A nanobody against the Apple domain of bovine plasma kallikrein

The target was an Apple domain from bovine plasma kallikrein, a protease of the blood's contact activation system. The site lay mostly across beta strands, with adjoining loops and a helical segment, and mixed basic, polar and hydrophobic side chains with a few acidic ones.

Target sequence: CHRSIYKGIDMRGVNFNASKVRSAKECQERCTNNIHCQFFTYATKTFFSAEYRNTCLLKRSPQGTPTRIKVLSDVESGFSLKAC

Starting nanobody: QVQLVESGGGLVQAGGSLRLSCAASGFAINANAMAWYRQAPGKQRELVAAIGFGGSTNYADFVKGRFTISRGNAKNTVYLQMNSLSVEDTAVYYCATGDILTYPKDVDYWGQGTQVTVSS

Modelled complex:
Amino acid sequence: CHRSIYKGIDMRGVNFNASKVRSAKECQERCTNNIHCQFFTYATKTFFSAEYRNTCLLKRSPQGTPTRIKVLSDVESGFSLKAC
Amino acid sequence: QVQLVESGGGLVQAGGSLRLSCAASGFAINANAMAWYRQAPGKQRELVAAIGFGGSTNYADFVKGRFTISRGNAKNTVYLQMNSLSVEDTAVYYCATGDILTYPKDVDYWGQGTQVTVSS
Repeated sequence: CHRSIYKGIDMRGVNFNASKVRSAKECQERCTNNIHCQFFTYATKTFFSAEYRNTCLLKRSPQGTPTRIKVLSDVESGFSLKAC
Repeated sequence: QVQLVESGGGLVQAGGSLRLSCAASGFAINANAMAWYRQAPGKQRELVAAIGFGGSTNYADFVKGRFTISRGNAKNTVYLQMNSLSVEDTAVYYCATGDILTYPKDVDYWGQGTQVTVSS
């Protein structure tokens, strides 16, 4: 299982939920508690686009892993902890 | 599985209107940036309009207020209302999703496209 939260990394996939949260850890908790969520990206309060700030994006992909990994400032990504 | 299926294209007279639809499955359009692109014969695919998951919109300069992007969250469908069409709008129109508000060429998924033909 992958407990780490990776700063400056956008894990791309299918976003099926967007919600406002206060931290990447809270976003990981939401992903872990959602049966469909495999990984997530959280945009921090300093993200350049105001629309995305404090946003938890819950994600999935057909393979169960990110389709691409992308460097992006002021985001944090990680995996669901369901398998832990 | 993620699918984007465009419809509503066809033949229309110059000055006329069309409404394109993009039905999405396998994901929620209100959690993604969505966009319309077009590609005319012999040209590169270009952004027409985009809508962020929070509702913000962005239009290419050539649109000049003639087109409107919108979404129907209950139908999980994105729309492009195209008015005052001219021959230069003739192209295949594609629905897309990705990080397109930040990086317009950074598309994750494309639809199959729908042909729009404007006759004079």

All structures and binding effects here were computed, and none was measured. Residues are numbered sequentially along each chain, not by an antibody scheme.

In the starting model, Ala31 and Asn32 of the binder's CDR1 hydrogen-bonded to target Asn15, and CDR2 lay against target Glu51 and Tyr52. In CDR3, Asp99, Asp106 and Asp108 formed salt bridges with a basic target patch of Arg12, Arg68 and Lys70. This design was the current lead at the outset.

Trial 1 changed Gly54 to Phe in CDR2, which was expected to leave the complex about as stable as before. Glycine had offered a backbone hydrogen bond to target Glu51, whereas the ring rested against target Lys20, Glu51, Tyr52 and Thr55. CDR1 meanwhile lost hydrogen bonds to target Asn15, perhaps cancelling the benefit, and the mutation was not kept.

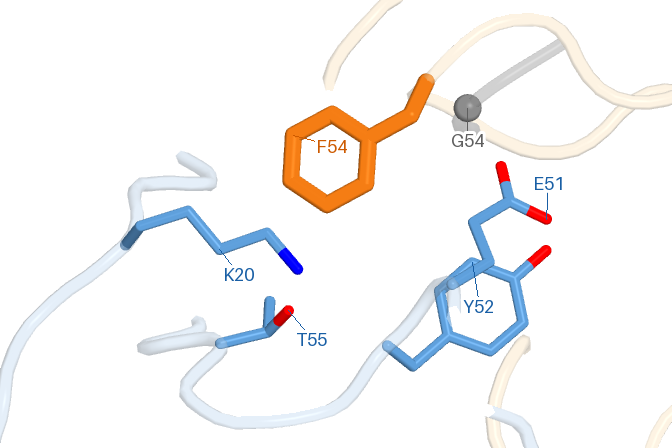
Gly54 to Phe, with the old residue gray, the new one orange, and target Lys20, Glu51, Tyr52 and Thr55 blue. Each close-up shows one of several predicted models, with close polar atoms joined by dashes; the text counts only contacts that most of the models share.

For trial 2, Ala31 to Leu, Ala33 to Phe, Gly54 to Leu and Val107 to Ala, the forecast was little change in affinity. Ala31 had lain along target Asn15 to Asn17, while Ala33 and Val107 only grazed the target. The variant could not be placed reliably, so its contacts offered no explanation, and the current lead stood.

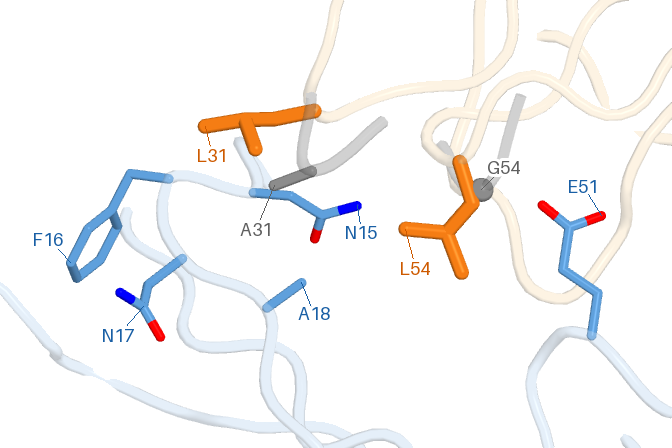
Ala31 to Leu and Gly54 to Leu, with target Asn15, Phe16, Asn17 and Glu51.

Trial 3 examined Asn32 to Tyr, Gly55 to Tyr and Asp108 to Trp. Predicted binding was diminished, and they were dropped. No dependable pose emerged, but bulky aromatics would probably disrupt Asn32's hydrogen bonds to target Asn15 and could not replace Asp108's salt bridges to target Arg12 and Arg68.

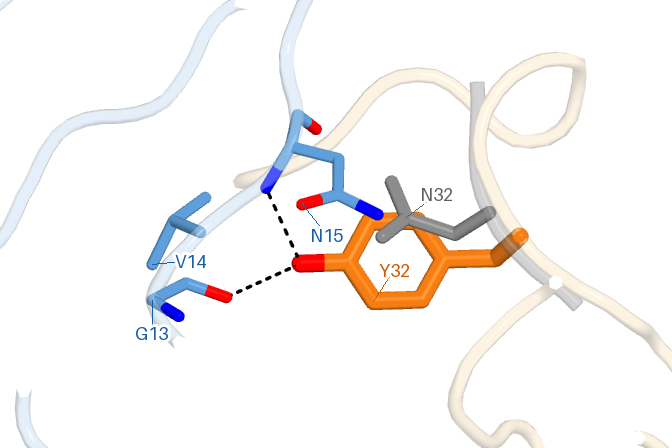
Asn32 to Tyr, with target Gly13, Val14 and Asn15.

In trial 4, Ala31 to Phe and Phe53 to Met were expected to strengthen the complex. Phe31 kept the backbone bond to target Asn15 and extended its packing to target Ala18. Met53 still leaned on target Ala18 and Tyr52 but gave up Thr55 and a backbone bond to Glu51. Broader CDR1 coverage may have helped, though neither mutation was tested alone. The pair entered the current lead.

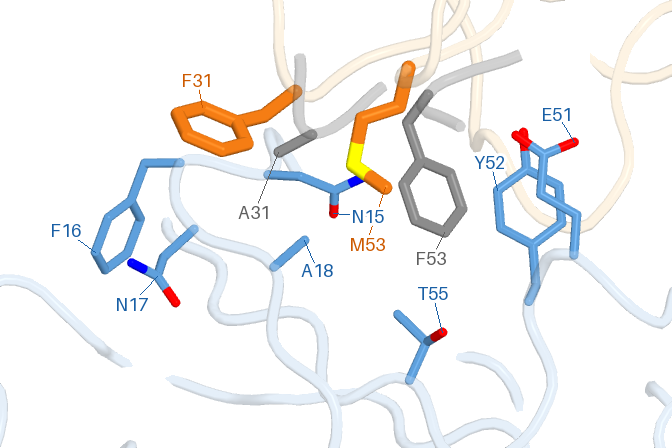
Ala31 to Phe and Phe53 to Met, with target Asn15, Phe16, Ala18 and Tyr52.

Trial 5, Gly54 to Phe, Leu101 to Pro and Tyr103 to Arg, registered a predicted affinity loss and was set aside. Phe54 settled against target Lys20, Glu51 and Thr55, but proline surrendered leucine's hydrophobic contacts with target Phe47, Tyr52 and Leu57, a plausible cost. Neither residue at 103 held a steady contact. The pose also shifted, and binder Phe27 left target Val14.

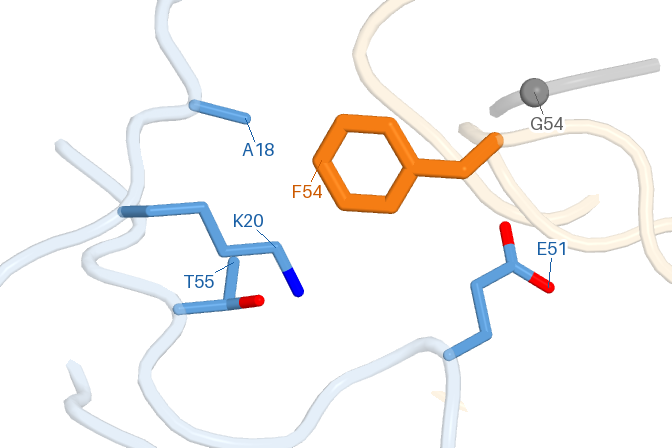
Gly54 to Phe, with target Ala18, Lys20, Glu51 and Thr55.

Trial 6 tested Asn32 to Thr and Asp99 to His. Computed binding fell sharply, and neither was kept. In the current lead, Asn32 bonded to the backbone of target Asn15, and Asp99 paired with target Arg12 and Lys59. Disturbing these polar contacts may have been responsible, but the variant had no trustworthy pose to check.

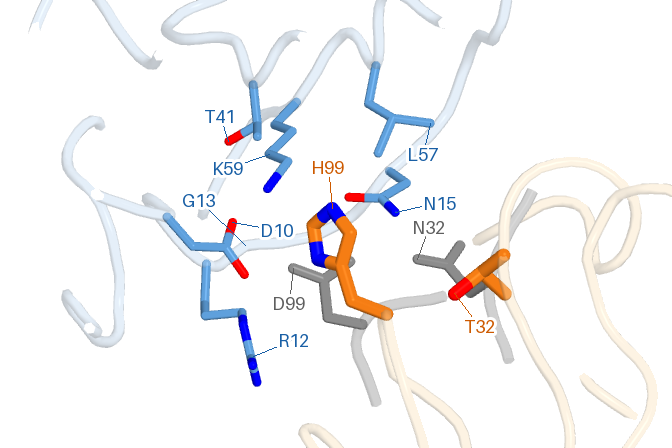
Asp99 to His and Asn32 to Thr, with target Asp10, Arg12, Asn15 and Lys59.

In trial 7, Ala33 to Phe, Met53 to Ile and Tyr103 to Arg were expected to leave binding essentially unchanged. Ile53 stayed on target Tyr52, and CDR2 gained backbone bonds to target Glu51, while Phe33 merely brushed the surface. Possibly offsetting this, Arg103 approached the like-charged target Lys70 and binder Phe27 lost target Val14. The current lead remained.

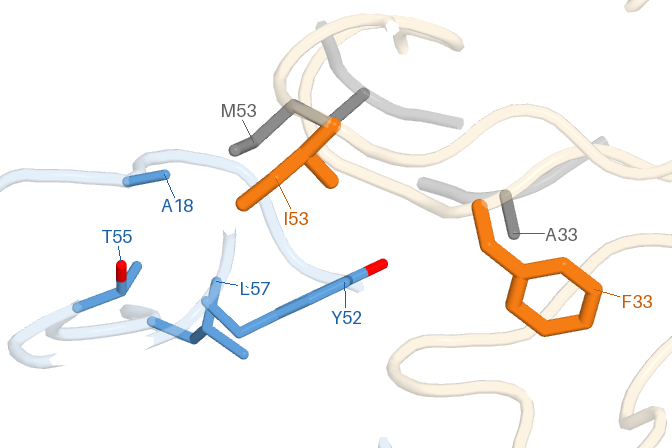
Met53 to Ile and Ala33 to Phe, with target Ala18, Tyr52, Thr55 and Leu57.

For trial 8, Ala28 to Tyr, Phe31 to Tyr and Tyr109 to Asp, the forecast was lower affinity. Tyr31 reproduced the phenylalanine's contacts, and positions 28 and 109 were marginal before and after. The cost may have been indirect, since binder Asn32 let go of target Asn15 and Phe27 of target Val14. None was retained.

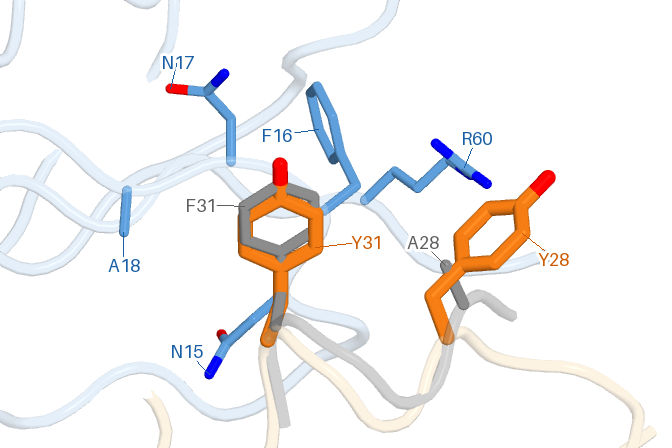
Phe31 to Tyr and Ala28 to Tyr, with target Asn15, Phe16, Asn17 and Arg60.

Trial 9 examined Met53 to Ile, Gly54 to Phe, Leu101 to Pro and Tyr103 to Arg. Modelled binding was enhanced, and all four joined the current lead. Ile53 lost methionine's contact with target Ala18 but added a backbone bond to Tyr52. Phe54 again covered target Lys20, Glu51 and Thr55, while Pro101 and Arg103 made no lasting contact. Only Ile53 distinguished this variant from trial 5, yet it had brought no net gain in trial 7, so the branched side chain's benefit apparently depended on the accompanying mutations.

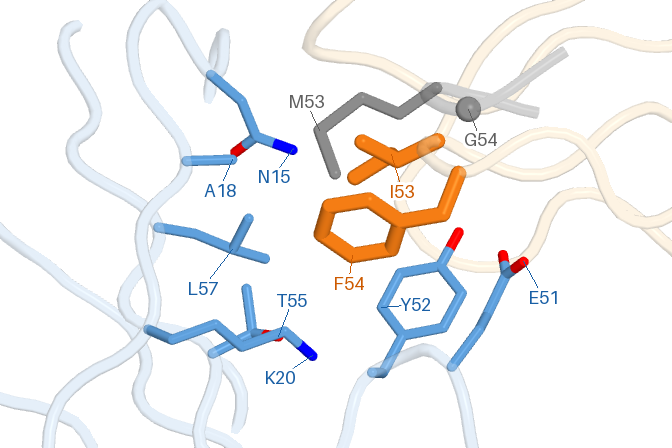
Met53 to Ile and Gly54 to Phe, with target Lys20, Glu51, Tyr52 and Thr55.

In trial 10, Asn32 to Lys, Asp106 to His and Asp108 to Gln were expected to weaken the complex greatly, and were discarded. Asp106 had paired with target Lys70, Asp108 with target Arg12 and Arg68, and Asn32 with target Asn15. The new pose was uncertain, but removing acids and adding a lysine probably suited this basic surface poorly.

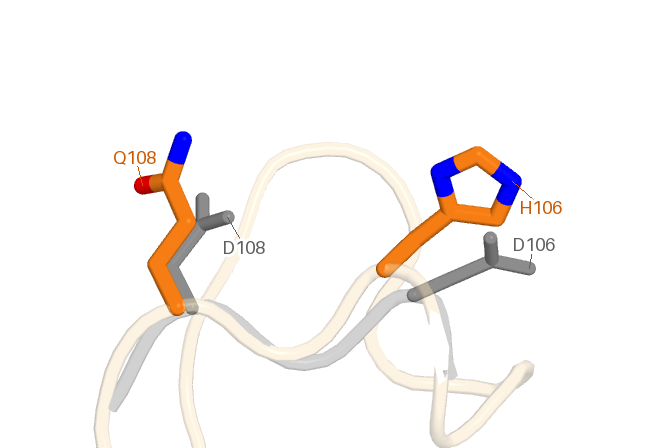
Asp108 to Gln and Asp106 to His, with the old binder laid onto the new pose and no target residue near enough to draw.

Trial 11, Phe31 to Leu, Phe54 to Arg and Asp99 to Ser, registered a predicted affinity gain and became the current lead. Leu31 covered less of the strand but held target Asn15 and Phe16. Arg54, despite nearby target Lys20, added hydrogen bonds to target Glu51 and Thr55. Ser99 replaced the salt bridge to target Lys59 with a hydrogen bond and removed a negative charge beside target Asp10, which likely relieved repulsion.

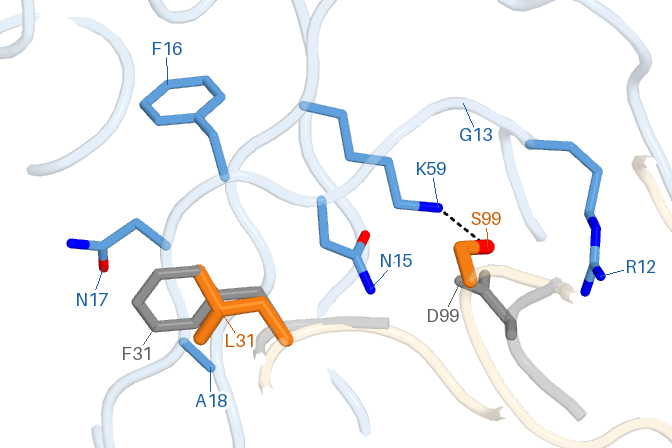
Asp99 to Ser and Phe31 to Leu, with target Arg12, Asn15, Phe16 and Lys59.

Trial 12 tested Arg103 to Phe alone. Predicted binding improved slightly, and the mutation was kept. Arginine had rested on target Phe48, whereas phenylalanine found no steady partner. The gain may have come from CDR3 resettling, as Ile100 traded target Tyr52 for Thr41 and Leu72, and binder Thr102 hydrogen-bonded to target Arg12.

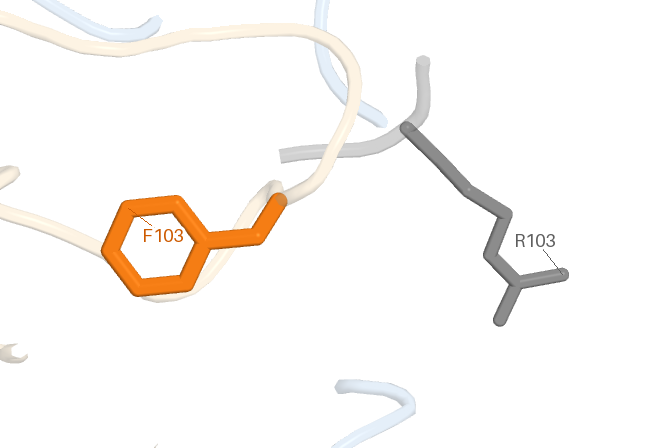
Arg103 to Phe, with the old binder superimposed on the new pose and no target residue within drawing range.

In trial 13, Ser99 to Asp was expected to weaken the complex severely, so serine stayed. Aspartate regained the salt bridge to target Lys59 but again sat near target Asp10, and binder Asn32, Ile53 and Gly55 lost hydrogen bonds. This isolated reversal suggested that the acid cost more than its salt bridge repaid, and that serine had contributed in trial 11.

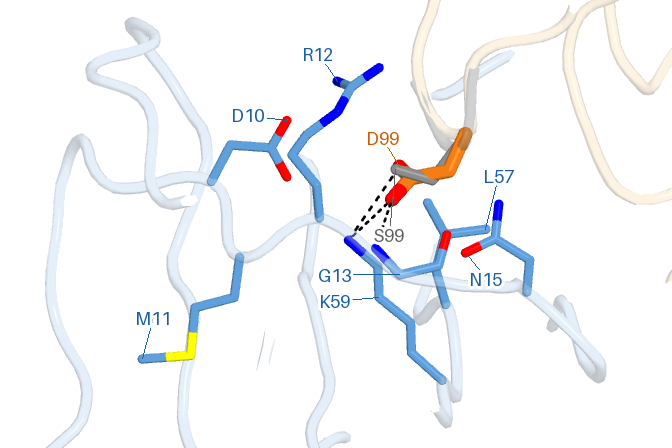
Ser99 to Asp, with target Asp10, Arg12, Asn15 and Lys59.

For trial 14, Gly52 to His in CDR2, the forecast was an affinity loss. Glycine had scarcely reached target Glu51 and Tyr52, while histidine pressed against both and hydrogen-bonded to Tyr52. However, binder Gly55 and Ser56 lost their backbone bonds to target Glu51, suggesting that the added bulk displaced the loop. Glycine was retained.

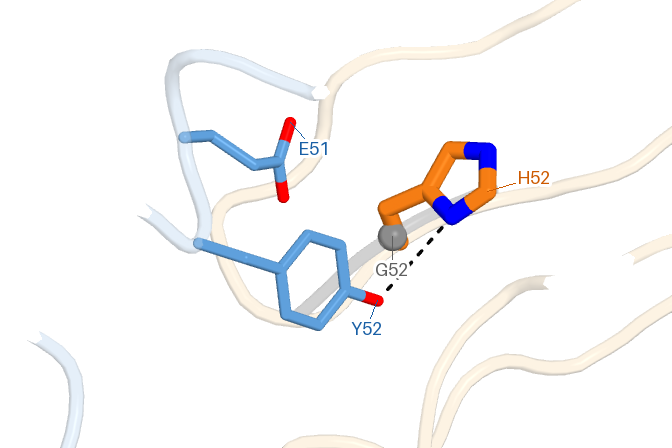
Gly52 to His, with target Glu51 and Tyr52.

Trial 15 examined Ala33 to Phe, Arg54 to Phe and Phe103 to Arg. Computed binding was largely unaffected, and the current lead stood. Phe54 exchanged arginine's side-chain hydrogen bonds for packing on target Lys20 and Thr55, Arg103 returned to target Phe48, and Phe33 stayed peripheral. These trades may simply have balanced.

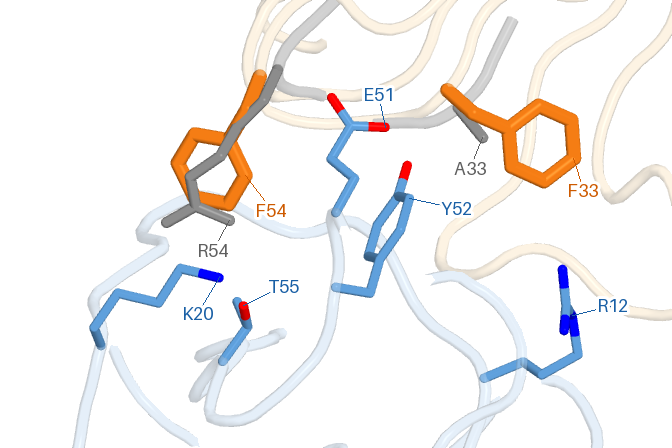
Arg54 to Phe and Ala33 to Phe, with target Lys20, Glu51, Tyr52 and Thr55.

The best design came from trial 12, carrying Leu31, Ile53, Arg54, Ser99, Pro101 and Phe103. It was predicted to bind far better than the start, with a confidently modelled interface.

Final sequence: QVQLVESGGGLVQAGGSLRLSCAASGFAINLNAMAWYRQAPGKQRELVAAIGIRGSTNYADFVKGRFTISRGNAKNTVYLQMNSLSVEDTAVYYCATGSIPTFPKDVDYWGQGTQVTVSS

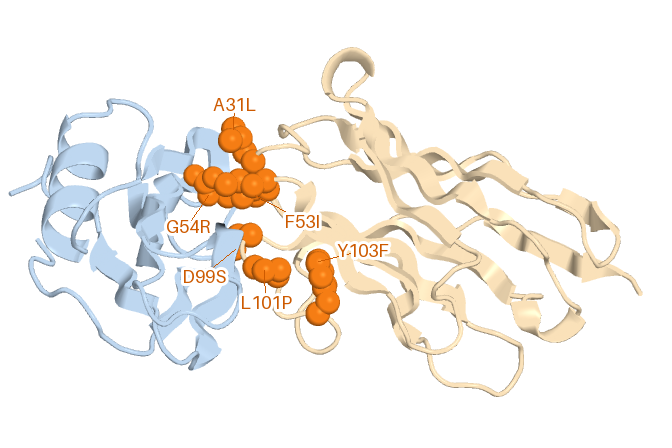
The final complex, with the target pale blue, the binder pale orange and side chains that differ from the start as orange spheres.

Overall, the predictions favored a binder engaging this target with all three CDRs. In CDR1, that meant Leu or Phe at 31 and Asn32 hydrogen-bonding to target Asn15. In CDR2, it meant Gly52, Ile53 against target Tyr52, Arg or Phe at 54, and a backbone free to bond with target Glu51. In CDR3, it meant a small, neutral Ser99, a hydrophobic Ile100 against target Phe47, Leu57 and Leu72, and acids at 106 and 108 facing target Lys70 and Arg12. The predictions disfavored an acid at 99 and histidine's bulk at 52. Every variant replacing Asn32 or Asp108 was also predicted to bind worse, although neither residue was ever changed alone.